Designing an Antibody Against a Pentapeptide Repeat Protein, One Round at a Time

The target is a pentapeptide repeat-containing protein from an uncultured Cetobacterium species, possibly one domain of a longer protein. Proteins of this family typically coil into a regular, strand-rich helix. The binder is an antibody Fv, made of a heavy-chain domain (VH) and a light-chain domain (VL). Every structure and every binding effect described here is a computer prediction, not a laboratory measurement.

Target: MYIGIEIFDKEIKKETYIEKNIIQSYFENCKFIEVNFIDCIFEDIIFENSTINLTKFNGCKFDNVKFKNCEIVGVNFSELSKFILDFSLEGTLIKYCTFIKLDLKKLKFIRNIIEETSFEECNMKEIIMENNKFKEVYFKNCDMRKGNFKDCSNLQVNPLNNNLKNAIFSLDSGILILKELGIKIEN

Starting design: VH: DVQLVESGGGLVQPGGSRKLSCSASGFTFDDYQMHWVRQAPEKGLEWVAYIESFGDFAYYADTVKGRFTISRDDPKNTLFLQMTSLRSEDTAMYYCVRVDPFGSDGDKYFWGQGTTLTVSS VL: DIVMTQATSSVPVTPGESVSISCRSSKSVERPFGESRLYWFLQRPGQSPQLLIYRASNRASGVPDRFSGSGSGTAFTLTISRLEAEDVGVYYCMQAAGVPRTFGAGTKLELK

Backbone model:
């Protein structure tokens, strides 16, 4: 069990960690490259200014995990445990990532750049996704009811494939949704 | 009883090398962040280095970076400081310090008695 | 590096009085989880340092309640009420908010 770990300015590459409990810990300006976490518990963790690249979290539990000003590339979040999943993304680049069949209800993903990433069959009810910039992001069969998607750019969601009832969008995003229905909008 | 016993000091010539040891007992060594702190004669405290309990990640003061290496042997309950390219300003009492990152029992910082290193020609 | 400044290097004291020692940091020593990473140590003559206060305001085990710490951000104070003769020595503040860890230069309490 590891409590109160503080790691600064380190690169962790091609390591495997099995059944590690990491609690109340802080990682700043770290690089996790091709790391394999198996059945680990992350509880009360902050990753700040860090890179997470091609890293696996098979069976890991996220309990109050925060990513601030990070770069997350090539990560399959679907491998996380579905029973304890509580994390946030703030000011972070998310690229080449996958979210399948996850409960993301009420989570906070704000001020991120999200690219080449898919959300499929996720519970996104009441998710807070304000001020995100999207590029080639794919939503399929997600429940997005009462979600807050204010001030996003390039947010393209097909309303026939996703449940958008009572979700909040800014005007620009609403226009993009109408275009997904095949509507042409002119001044 | 928690004990930290430093050893390996003594007289060394400038440019020389020395390895300090700290033997720990009375607690689960693997759980603790370990530090070296030094104090030059009639001077204040100067942090030297620490090593985490997780992954053996180490950090150094700028004054010793590149010359000193902190390490730990958890099975033997021993902390080390390998020193090279020693200078006269490295002359000090060197303390081994256990740091309790969780702090449930009150002793967040526990200090040994120190070992004296003298770098003199 | 975070610079720790103890503006006063020596304070003559009399048993029974109250005394305060200040410490300032060049940057905030606040870290995640709402804790000031600021520590106070006492080094009595001929002894190893001992921890008095951890995380700005918490007394270490076995430290008398006449010692108290306060402050946040960049400004911190150690207060000793009803000072005893055994309280003489050098008091150091230290930050553990960053790497490297850094100490103040020390404040010596000595009997008048």
């Amino acid at each position: 069990m590891y409590i109160g770990i503080e790691i600064f300015d380190k690169e962790i590459k091609k390591e495997t960690y099995i059944e590690k409990n990491i609690i109340q810990s802080y990682f700043e300006n770290c690089k996790f490259i091709e790391v394999n976490f198996i059945d680990c518990i992350f509880e009360d963790i902050i990753f700040e200014n860090s890179t997470i690249n091609l890293t696996k979290f098979n069976g890991c539990k996220f309990d109050n995990v925060k990513f601030k000003n990070c770069e997350i590339v090539g990560v399959n979040f679907s491998e996380l445990s579905k029973f304890i999943l509580d994390f946030s993304l703030e000011g972070t680049l998310i690229k080449y990532c996958t979210f399948i069949k996850l409960d993301l209800k009420k989570l906070k993903f704000i001020r991120n750049i999200i690219e080449e990433t898919s959300f499929e069959e996720c519970n996104m009810k009441e998710i807070i996704m304000e001020n995100n910039k999207f590029k080639e992001v794919y939503f399929k069969n997600c429940d997005m009811r009462k979600g807050n998607f204010k001030d996003c750019s390039n947010l393209q969601v097909n309303p026939l494939n996703n449940n958008l009832k009572n979700a909040i969008f800014s005007l620009d995003s609403g226009i993009l949704i109408l275009k997904e229905l095949g509507i042409k909008i002119e001044n | 009883d928690v004990q930290l016993v430093e050893s390996g000091g003594g007289l060394v010539q400038p440019g020389g090398s020395r390895k300090l040891s700290c033997s720990a007992s009375g607690f689960t060594f693997d759980d603790y962040q370990m530090h070296w702190v030094r104090q030059a004669p009639e001077k204040g405290l100067e942090w030297v280095a620490y090593i985490e309990s997780f992954g053996d990640f180490a950090y150094y003061a700028d004054t010793v970076k590149g010359r000193f290496t902190i390490s730990r042997d958890d099975p033997k309950n021993t902390l080390f400081l390998q020193m090279t390219s020693l200078r006269s300003e490295d002359t000090a009492m060197y303390y081994c310090v256990r740091v309790d990152p969780f702090g449930s029992d009150g002793d967040k910082y526990f200090w040994g008695q120190g070992t004296t290193l003298t770098v003199s020609s | 590096d975070i610079v720790m400044t103890q503006a006063t290097s020596s304070v003559p004291v009399t048993p029974g009085e109250s005394v305060s020692i200040s410490c300032r940091s060049s940057k905030s020593v606040e870290r995640p989880f709402g804790e000031s990473r600021l520590y106070w140590f006492l080094q009595r003559p001929g002894q190893s340092p001992q921890l008095l206060i951890y995380r700005a305001s918490n007394r270490a085990s076995g430290v008398p309640d006449r010692f108290s710490g306060s402050g946040s951000g960049t400004a911190f104070t150690l207060t000793i009420s009803r000072l005893e003769a055994e309280d003489v020595g050098v008091y150091y503040c230290m930050q553990a908010a960053g790497v490297p860890r850094t100490f103040g230069a020390g404040t010596k309490l000595e009997l008048k």

Residues are numbered sequentially along each chain, not by an antibody scheme. In the starting model, the binder sits near the beginning of the target chain, on a surface that mixes greasy side chains with charged ones. VH supplies much of the greasy contact. Phe54 rests against target Tyr2, Ile5, Tyr17 and Ile22, Phe57 lies on target Ile7, Lys10 and Ile12, and Phe102 meets target Ile3. The side chains of VH Glu52 and Tyr59 hydrogen-bond to the backbone of target Glu6 and Phe8. VL brings positive charge, with Arg37 and Arg101 both forming salt bridges to target Glu6, while Arg31, Pro32, Phe33 and Val99 add further contacts. Each round below changes one or more residues and compares the result with the incumbent, the best design so far.

Does the variant with VH Tyr50 to Phe and VH Phe57 to Met retain less predicted affinity for the target than the incumbent? In the starting design, Tyr50 only grazes target Glu6 and Phe8, while Phe57 covers Ile7, Lys10 and Ile12. Yes, it is predicted to retain less, and the incumbent stays. Met57 still reaches the same three target residues, and Phe50 keeps a light touch on Glu6 alone. The contacts hardly explain the drop, though losing the tyrosine hydroxyl beside Glu6 may contribute.

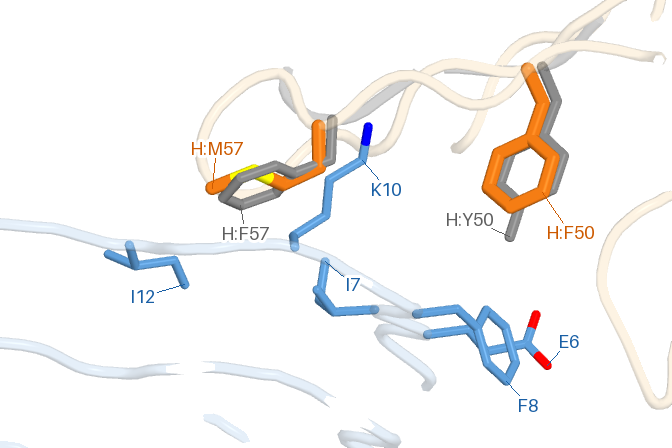
VH Tyr50 to Phe and Phe57 to Met (old side chains gray, new orange) near target Glu6, Ile7, Phe8, Lys10 and Ile12 (blue). These views use one predicted model apiece and draw its polar contacts as dashes; some don't hold up in repeat predictions, and the text doesn't count them.

May I ask you to tell me whether VH Phe57 to Trp, together with VL Ala97 to Pro, is predicted to bind less or more avidly than the incumbent? Phe57 has the contacts just described, and VL Ala97 lightly touches target Phe8. Far less avidly, according to the prediction, so neither substitution is kept. The model gives no trustworthy placement for the variant, so its new contacts are unknown. Tryptophan may simply be too bulky for the space phenylalanine fills, but the proline could equally be to blame.

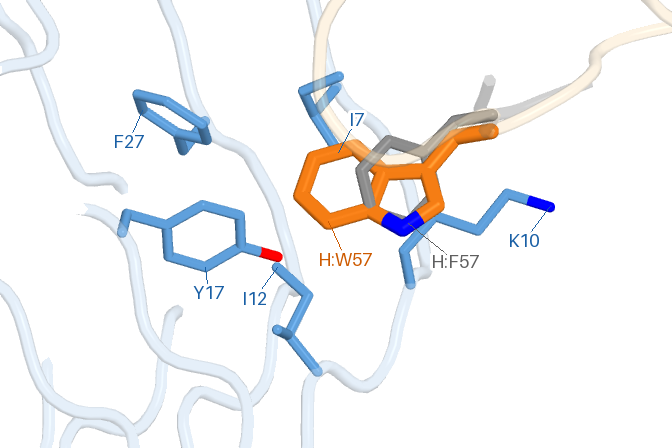
VH Phe57 to Trp, with target Ile7, Lys10, Ile12, Tyr17 and Phe27.

Evaluate VH Tyr50 to Leu, Phe54 to Tyr and Phe57 to Leu: predicted better binder, worse binder, or equivalent? Three neighbouring aromatic residues change at once. Tyr50 sits lightly by target Glu6 and Phe8, Phe54 lies among Tyr2, Ile5, Tyr17 and Ile22, and Phe57 covers Ile7, Lys10 and Ile12. The variant is predicted to be a far worse binder, and the incumbent remains. No dependable pose emerges. One plausible factor is the polar hydroxyl that Tyr54 brings to a largely greasy patch, but the three effects can't be separated.

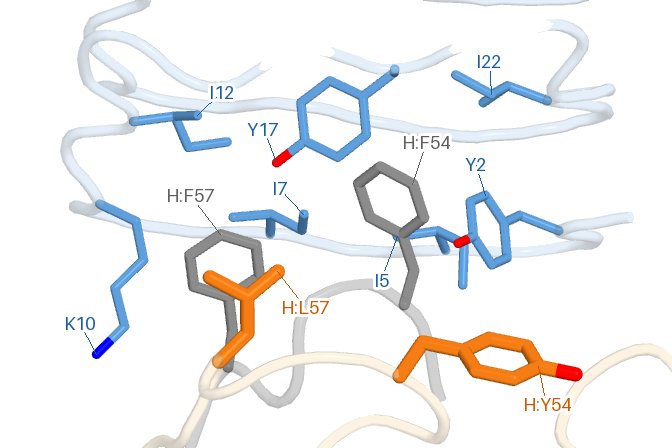
VH Phe54 to Tyr and Phe57 to Leu, with target Tyr2, Ile5, Ile7, Lys10, Ile12, Tyr17 and Ile22.

Is the pair VH Glu52 to Leu and Tyr59 to Leu expected to be affinity-enhancing or affinity-reducing? Glu52 touches target Ile5 and hydrogen-bonds to the backbone of Glu6. Tyr59 rests on Phe8 and Lys10 and hydrogen-bonds to the backbone of Phe8. The pair is expected to be strongly reducing, and it is dropped. The variant's position on the target can't be modelled with confidence. A likely reason is that leucine's side chain cannot hydrogen-bond, so both of these links to the target backbone would go.

Does the variant with VH Phe54 to Tyr and Phe57 to Met retain less predicted affinity than the incumbent? The old residues are the two phenylalanines that cover much of the greasy surface, Phe54 over target Tyr2, Ile5, Tyr17 and Ile22, and Phe57 over Ile7, Lys10 and Ile12. Yes, far less is predicted to remain, and the incumbent holds its place. Without a reliable pose, there are no new contacts to read. The added hydroxyl at position 54 may again sit poorly among greasy neighbours, though the methionine changed too.

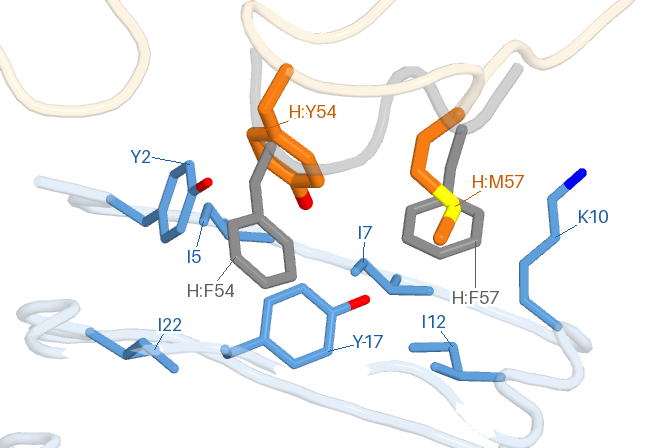
VH Phe54 to Tyr and Phe57 to Met, with target Tyr2, Ile5, Ile7, Lys10, Ile12, Tyr17 and Ile22.

Would VH Tyr50 to Pro with Phe57 to Ser be predicted to bind less or more avidly than the incumbent? Tyr50 has its light contact with target Glu6 and Phe8, and Phe57 its broad one with Ile7, Lys10 and Ile12. Far less avidly, by the prediction, and the incumbent is unchanged. The variant cannot be placed with confidence. Serine is small and polar, so it probably leaves much of the greasy surface under Phe57 uncovered, while proline's effect on the loop can't be judged separately.

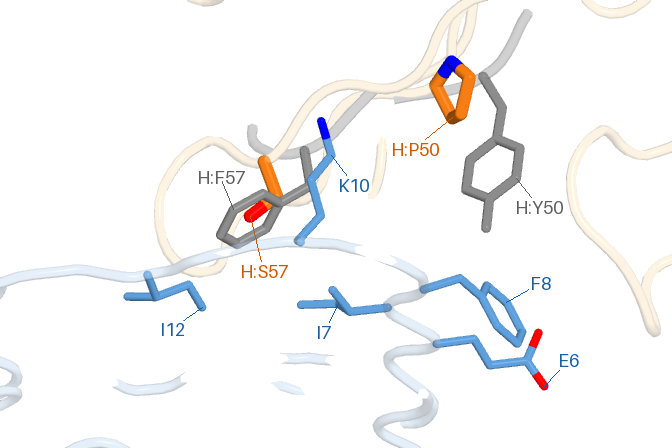
VH Tyr50 to Pro and Phe57 to Ser, with target Glu6, Ile7, Phe8, Lys10 and Ile12.

Evaluate VH Glu52 to Asn on its own: predicted better binder, worse binder, or equivalent? Glu52 touches target Ile5, and its side chain hydrogen-bonds to the backbone of Glu6. It is predicted to be a far worse binder, and the glutamate stays. Here the result belongs to a single substitution, even though the model offers no firm pose. Asparagine can still hydrogen-bond, but its side chain is shorter, so it may not reach the target backbone as glutamate does.

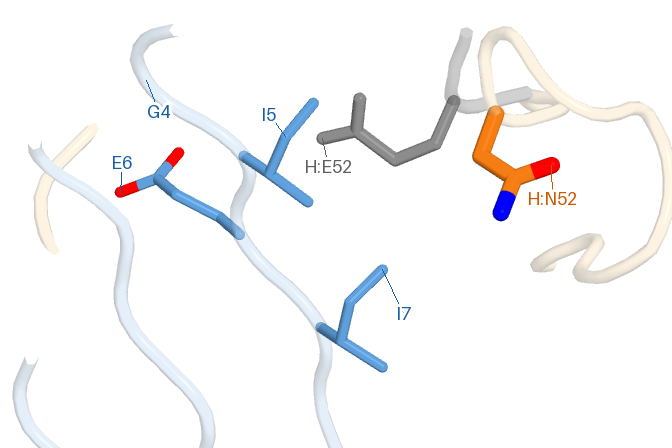
VH Glu52 to Asn, the variant laid onto the earlier design's pose, with target Gly4, Ile5, Glu6 and Ile7.

Is VH Phe102 to Gly expected to be affinity-enhancing or affinity-reducing? The phenylalanine's contact is with target Ile3, and glycine has no side chain to replace it. The substitution is expected to be enhancing, and this variant becomes the new incumbent. Gly102 now forms a backbone-to-backbone hydrogen bond with target Ile3. With the bulky ring gone, the two backbones can probably come closer together.

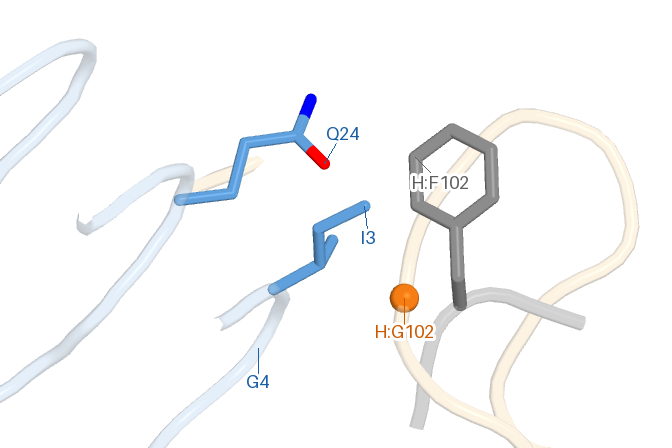
VH Phe102 to Gly, with target Ile3, Gly4 and Gln24.

Does the new incumbent lose predicted affinity when VH Phe54 becomes His? Phe54 still lies against target Tyr2, Ile5, Tyr17 and Ile22, and it is the only residue changed. Yes, the variant is predicted to retain less, so Phe54 stays. His54 gains a side-chain hydrogen bond to the backbone of target Met1 and keeps Tyr2, but it gives up Ile5, Tyr17 and Ile22. Nearby, VH Glu52 loses its contact with Ile7. Histidine is more polar than phenylalanine, so it is probably a poorer match for this greasy patch.

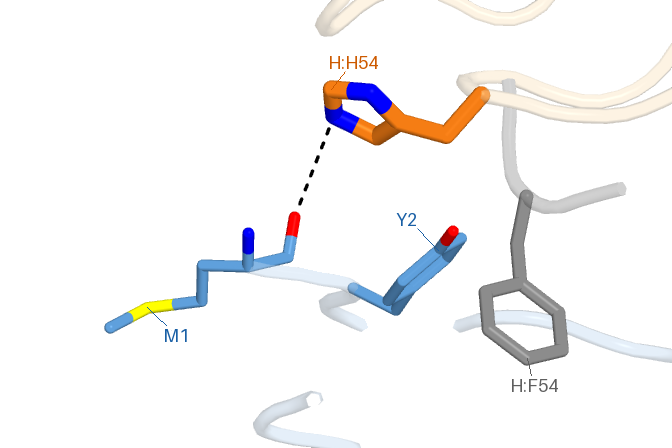
VH Phe54 to His, the old binder laid onto the new pose, with target Met1 and Tyr2.

Is the variant with VH Asp31 to Glu, Phe57 to Tyr and Gly102 to Phe predicted to bind less or more avidly than the incumbent? Asp31 brushes target Met1, Phe57 covers Ile7, Lys10 and Ile12, and Gly102 holds its backbone hydrogen bond with Ile3. Less avidly, the prediction says, and all three substitutions are set aside. Tyr57 keeps every contact of the old ring, while Glu31 finds no steady partner. Phe102 touches Ile3 and Gly4 but loses the backbone hydrogen bond, and VH Glu52 again loses Ile7. The lost hydrogen bond is a plausible cause, though not an isolated one.

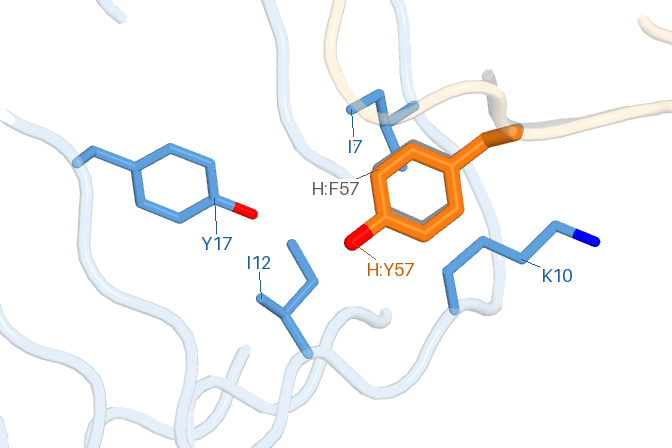
VH Phe57 to Tyr, with target Ile7, Lys10, Ile12 and Tyr17.

Evaluate VH Glu52 to Ile, VH Phe57 to Val and VL Arg31 to Phe together: predicted better binder, worse binder, or equivalent? In the incumbent, Glu52 touches target Ile5 and Ile7 and hydrogen-bonds to the backbone of Glu6. Phe57 covers Ile7, Lys10 and Ile12, and VL Arg31 pairs with Glu6 while resting on Tyr26. The trio is predicted to be a far worse binder, and the incumbent stands. Its pose is too uncertain to interpret. Replacing the arginine removes a positive charge that was paired with the negative Glu6, which may be part of the loss.

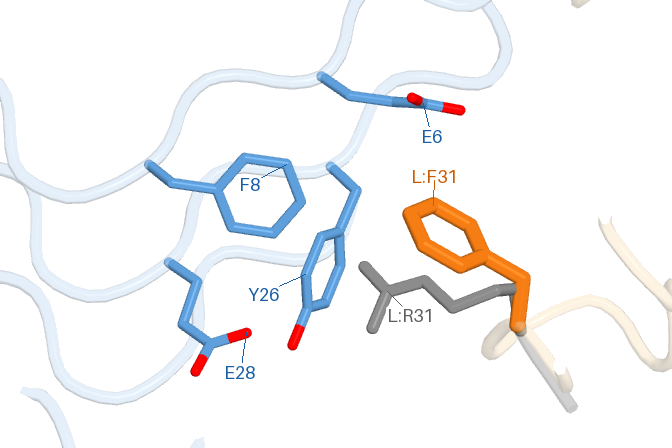
VL Arg31 to Phe, with target Glu6, Phe8, Tyr26 and Glu28.

Are VH Phe54 to Tyr, VH Pro101 to Leu and VL Phe33 to Leu jointly expected to be affinity-enhancing or affinity-reducing? Phe54 lies on target Tyr2, Ile5, Tyr17 and Ile22, Pro101 just meets Ile3, and VL Phe33 touches Gln24, Asp44, Ile45 and Ile46. They are expected to be reducing, and none is carried forward. Tyr54 swaps Ile22 for Ile7 and gains a hydrogen bond to Tyr17, and Leu101 reaches Glu6. However, VL Leu33 keeps only Ile46, and the backbone hydrogen bond between VH Gly102 and Ile3 disappears, as does VH Glu52's contact with Ile7. The smaller leucine in VL probably covers less surface, but its share of the result is unknown.

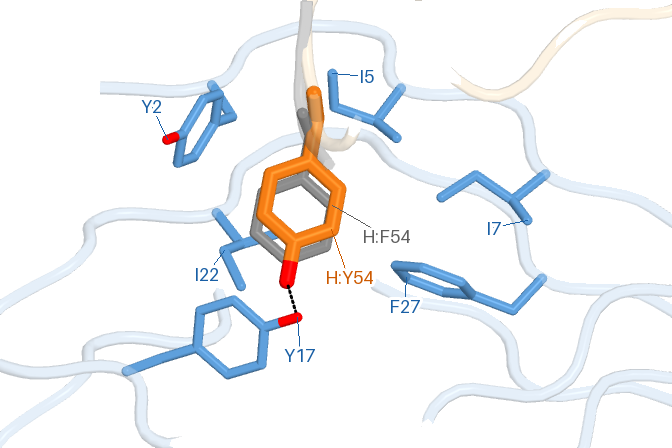
VH Phe54 to Tyr, with target Tyr2, Ile5, Ile7, Tyr17, Ile22 and Phe27.

Does the variant with VH Gly55 to Arg and Pro101 to Leu retain less predicted affinity than the incumbent? Gly55 has no steady contact with the target, and Pro101 only skims Ile3. No, it is predicted to hold more, and it becomes the new incumbent. Arg55 comes near target Ile12, Glu15 and Tyr17, while Leu101 rests on Gly4 and Glu6. VH Gln33 gains a hydrogen bond to Glu6. There are costs: VH Glu52 now sits close to the like-charged Glu6, Phe54 loses Ile22, VL Phe33 loses Gln24, and the Gly102 backbone hydrogen bond goes. Arginine's positive charge near Glu15 may help, but the gain belongs to the pair.

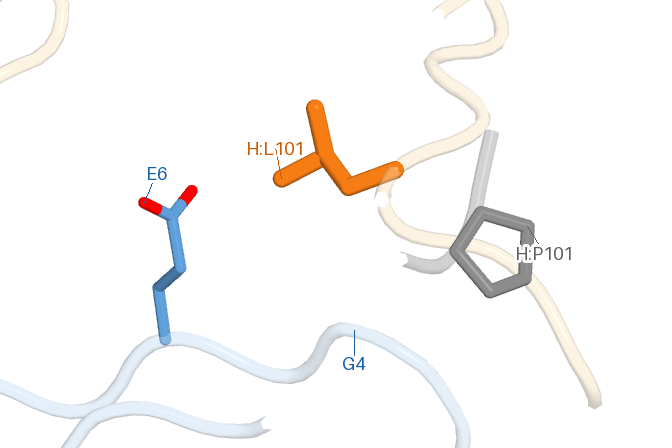
VH Pro101 to Leu, the old binder laid onto the new pose, with target Gly4 and Glu6.

Would VH Phe57 to Ile and VL Arg101 to Asn be predicted to bind less or more avidly than the incumbent? Phe57 still covers target Ile7, Lys10 and Ile12, and VL Arg101 forms a salt bridge with Glu6. Far less avidly, in the prediction, so both old residues stay. The model cannot settle on a pose. Asparagine carries no charge, so the salt bridge to Glu6 cannot survive, which may account for some of the loss alongside the change at position 57.

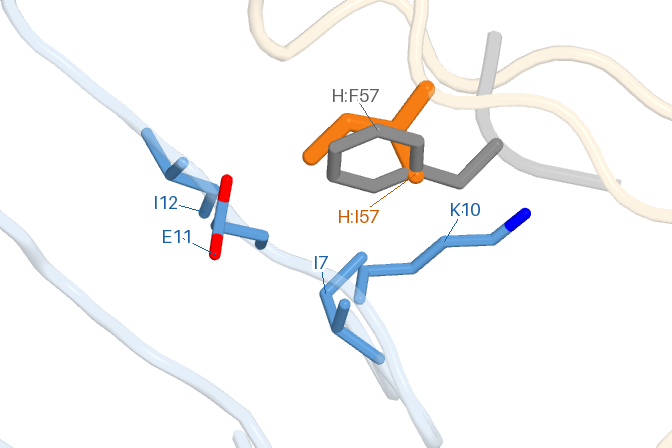
VH Phe57 to Ile, with target Ile7, Lys10, Glu11 and Ile12.

Evaluate VH Asp31 to Glu, Phe54 to Leu and Asp100 to Gln: predicted better binder, worse binder, or equivalent? Asp31 lightly touches target Met1, Phe54 now lies on Tyr2, Ile5, Ile7, Ile12 and Tyr17, and Asp100 has no steady contact. The variant is predicted to be a better binder and becomes the new incumbent. Glu31 rests on Met1 and hydrogen-bonds to its backbone, Leu54 meets Tyr2, Tyr17, Lys20 and Ile22, and Gln100 reaches Ile3. VH Ser53 also gains Tyr2. VH Gln33 loses its hydrogen bond to Glu6 and Glu52 its contact with Ile7, but the close approach of like charges at Glu52 is relieved. Leucine is greasy without being polar, which probably suits position 54, though the three changes share the credit.

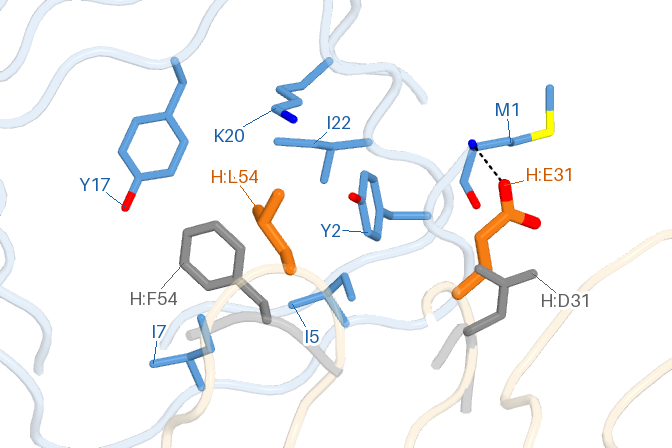
VH Asp31 to Glu and Phe54 to Leu, with target Met1, Tyr2, Ile5, Ile7, Tyr17, Lys20 and Ile22.

Is the set VH Tyr50 to Ala, Phe57 to Pro and Leu101 to Ile expected to be affinity-enhancing or affinity-reducing? Tyr50 now hydrogen-bonds through its side chain to the backbone of target Glu6, Phe57 covers Ile7, Lys10 and Ile12, and Leu101 rests on Glu6. The set is expected to be strongly reducing, and the incumbent is kept. No pose can be trusted. Alanine lacks the hydroxyl that makes the Tyr50 hydrogen bond, so that link is surely lost, but how much it matters beside the other two changes is unclear.

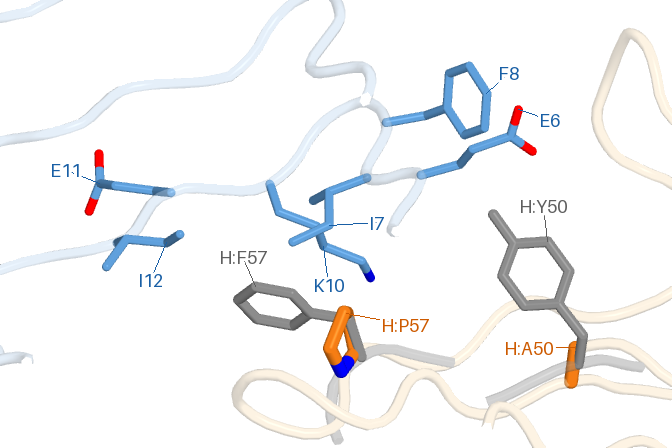
VH Tyr50 to Ala and Phe57 to Pro, with target Glu6, Ile7, Phe8, Lys10, Glu11 and Ile12.

Does the variant with VH Tyr59 to Leu and Leu101 to Val retain less predicted affinity than the incumbent? Tyr59 lies on target Ile7, Phe8 and Lys10 and hydrogen-bonds to the backbone of Phe8, while Leu101 rests on Glu6. Yes, far less, by the prediction, and the incumbent survives. This time the pose is readable. Leu59 has only a faint contact with Phe8, Val101 forms a backbone-to-backbone hydrogen bond with Gly4, and VL Pro32 loses Glu48. Leucine offers neither tyrosine's ring nor its hydroxyl, which probably explains much of the weakening, although Val101 may add to it.

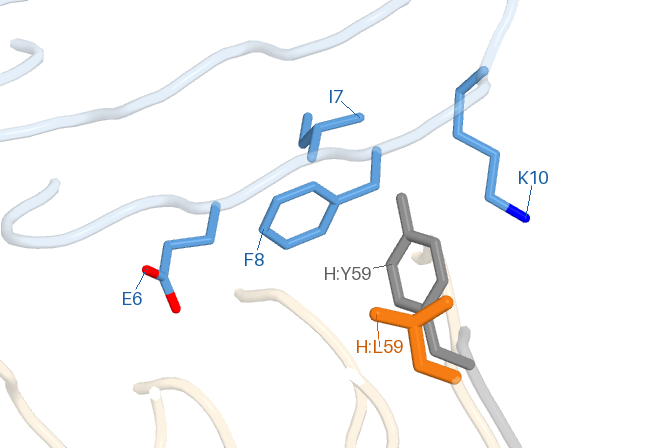
VH Tyr59 to Leu, with target Glu6, Ile7, Phe8 and Lys10.

The overall best is therefore the design from the round that brought in Glu31, Leu54 and Gln100. It differs from the start at six VH positions: Asp31 to Glu, Phe54 to Leu, Gly55 to Arg, Asp100 to Gln, Pro101 to Leu and Phe102 to Gly. It is predicted to bind far better than the starting design, with a confidently modelled interface.

Final design: VH: DVQLVESGGGLVQPGGSRKLSCSASGFTFDEYQMHWVRQAPEKGLEWVAYIESLRDFAYYADTVKGRFTISRDDPKNTLFLQMTSLRSEDTAMYYCVRVQLGGSDGDKYFWGQGTTLTVSS VL: DIVMTQATSSVPVTPGESVSISCRSSKSVERPFGESRLYWFLQRPGQSPQLLIYRASNRASGVPDRFSGSGSGTAFTLTISRLEAEDVGVYYCMQAAGVPRTFGAGTKLELK

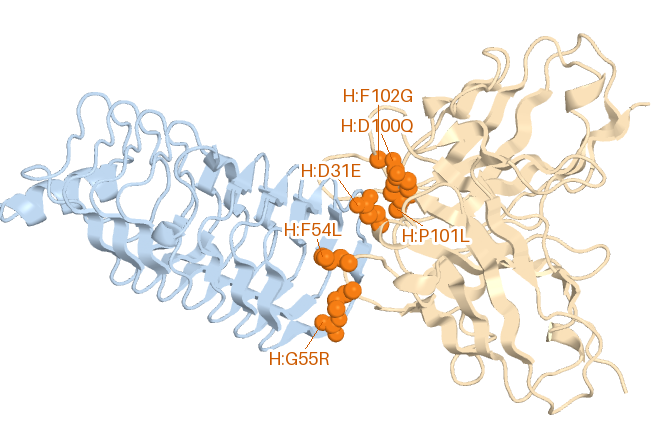
The whole final complex, with the target in pale blue, the binder in pale orange, and the side chains that differ from the start as orange spheres.

What does this target want from a binder? The predictions favor a greasy VH surface framed by well-placed polar and charged groups. At VH 57, phenylalanine over target Ile7, Lys10 and Ile12 outlasts every replacement tried, whether larger, smaller or more polar, although each came with other changes. At VH 54, the greasy residues phenylalanine and leucine are favored. Histidine alone is predicted to weaken binding, and tyrosine appears only in losing combinations.

The target's exposed backbone wants partners too. VH Glu52 is best kept for its hydrogen bond to the backbone of Glu6, since even asparagine alone is predicted to be costly. VH Tyr59 serves Phe8 in the same way, and leucine there fares badly in both combinations tried. VH Tyr50 is also worth keeping, with less certainty because it never changed alone. At VH 102, glycine is favored over phenylalanine.

Charge matters around target Glu6, where VL Arg31, Arg37 and Arg101 all form salt bridges in the final model. Losing Arg31 or Arg101 coincides with large predicted drops, again in company. VH Arg55 makes a similar salt bridge to Glu15. Glutamate at VH 31 and leucine at VH 101 belong to winning combinations, but each also appears in a losing one, so their value seems to depend on what surrounds them. The main things to avoid are polar groups in the greasy patch at VH 54, loss of the side chains that hold the target's backbone, and removal of positive charge facing Glu6.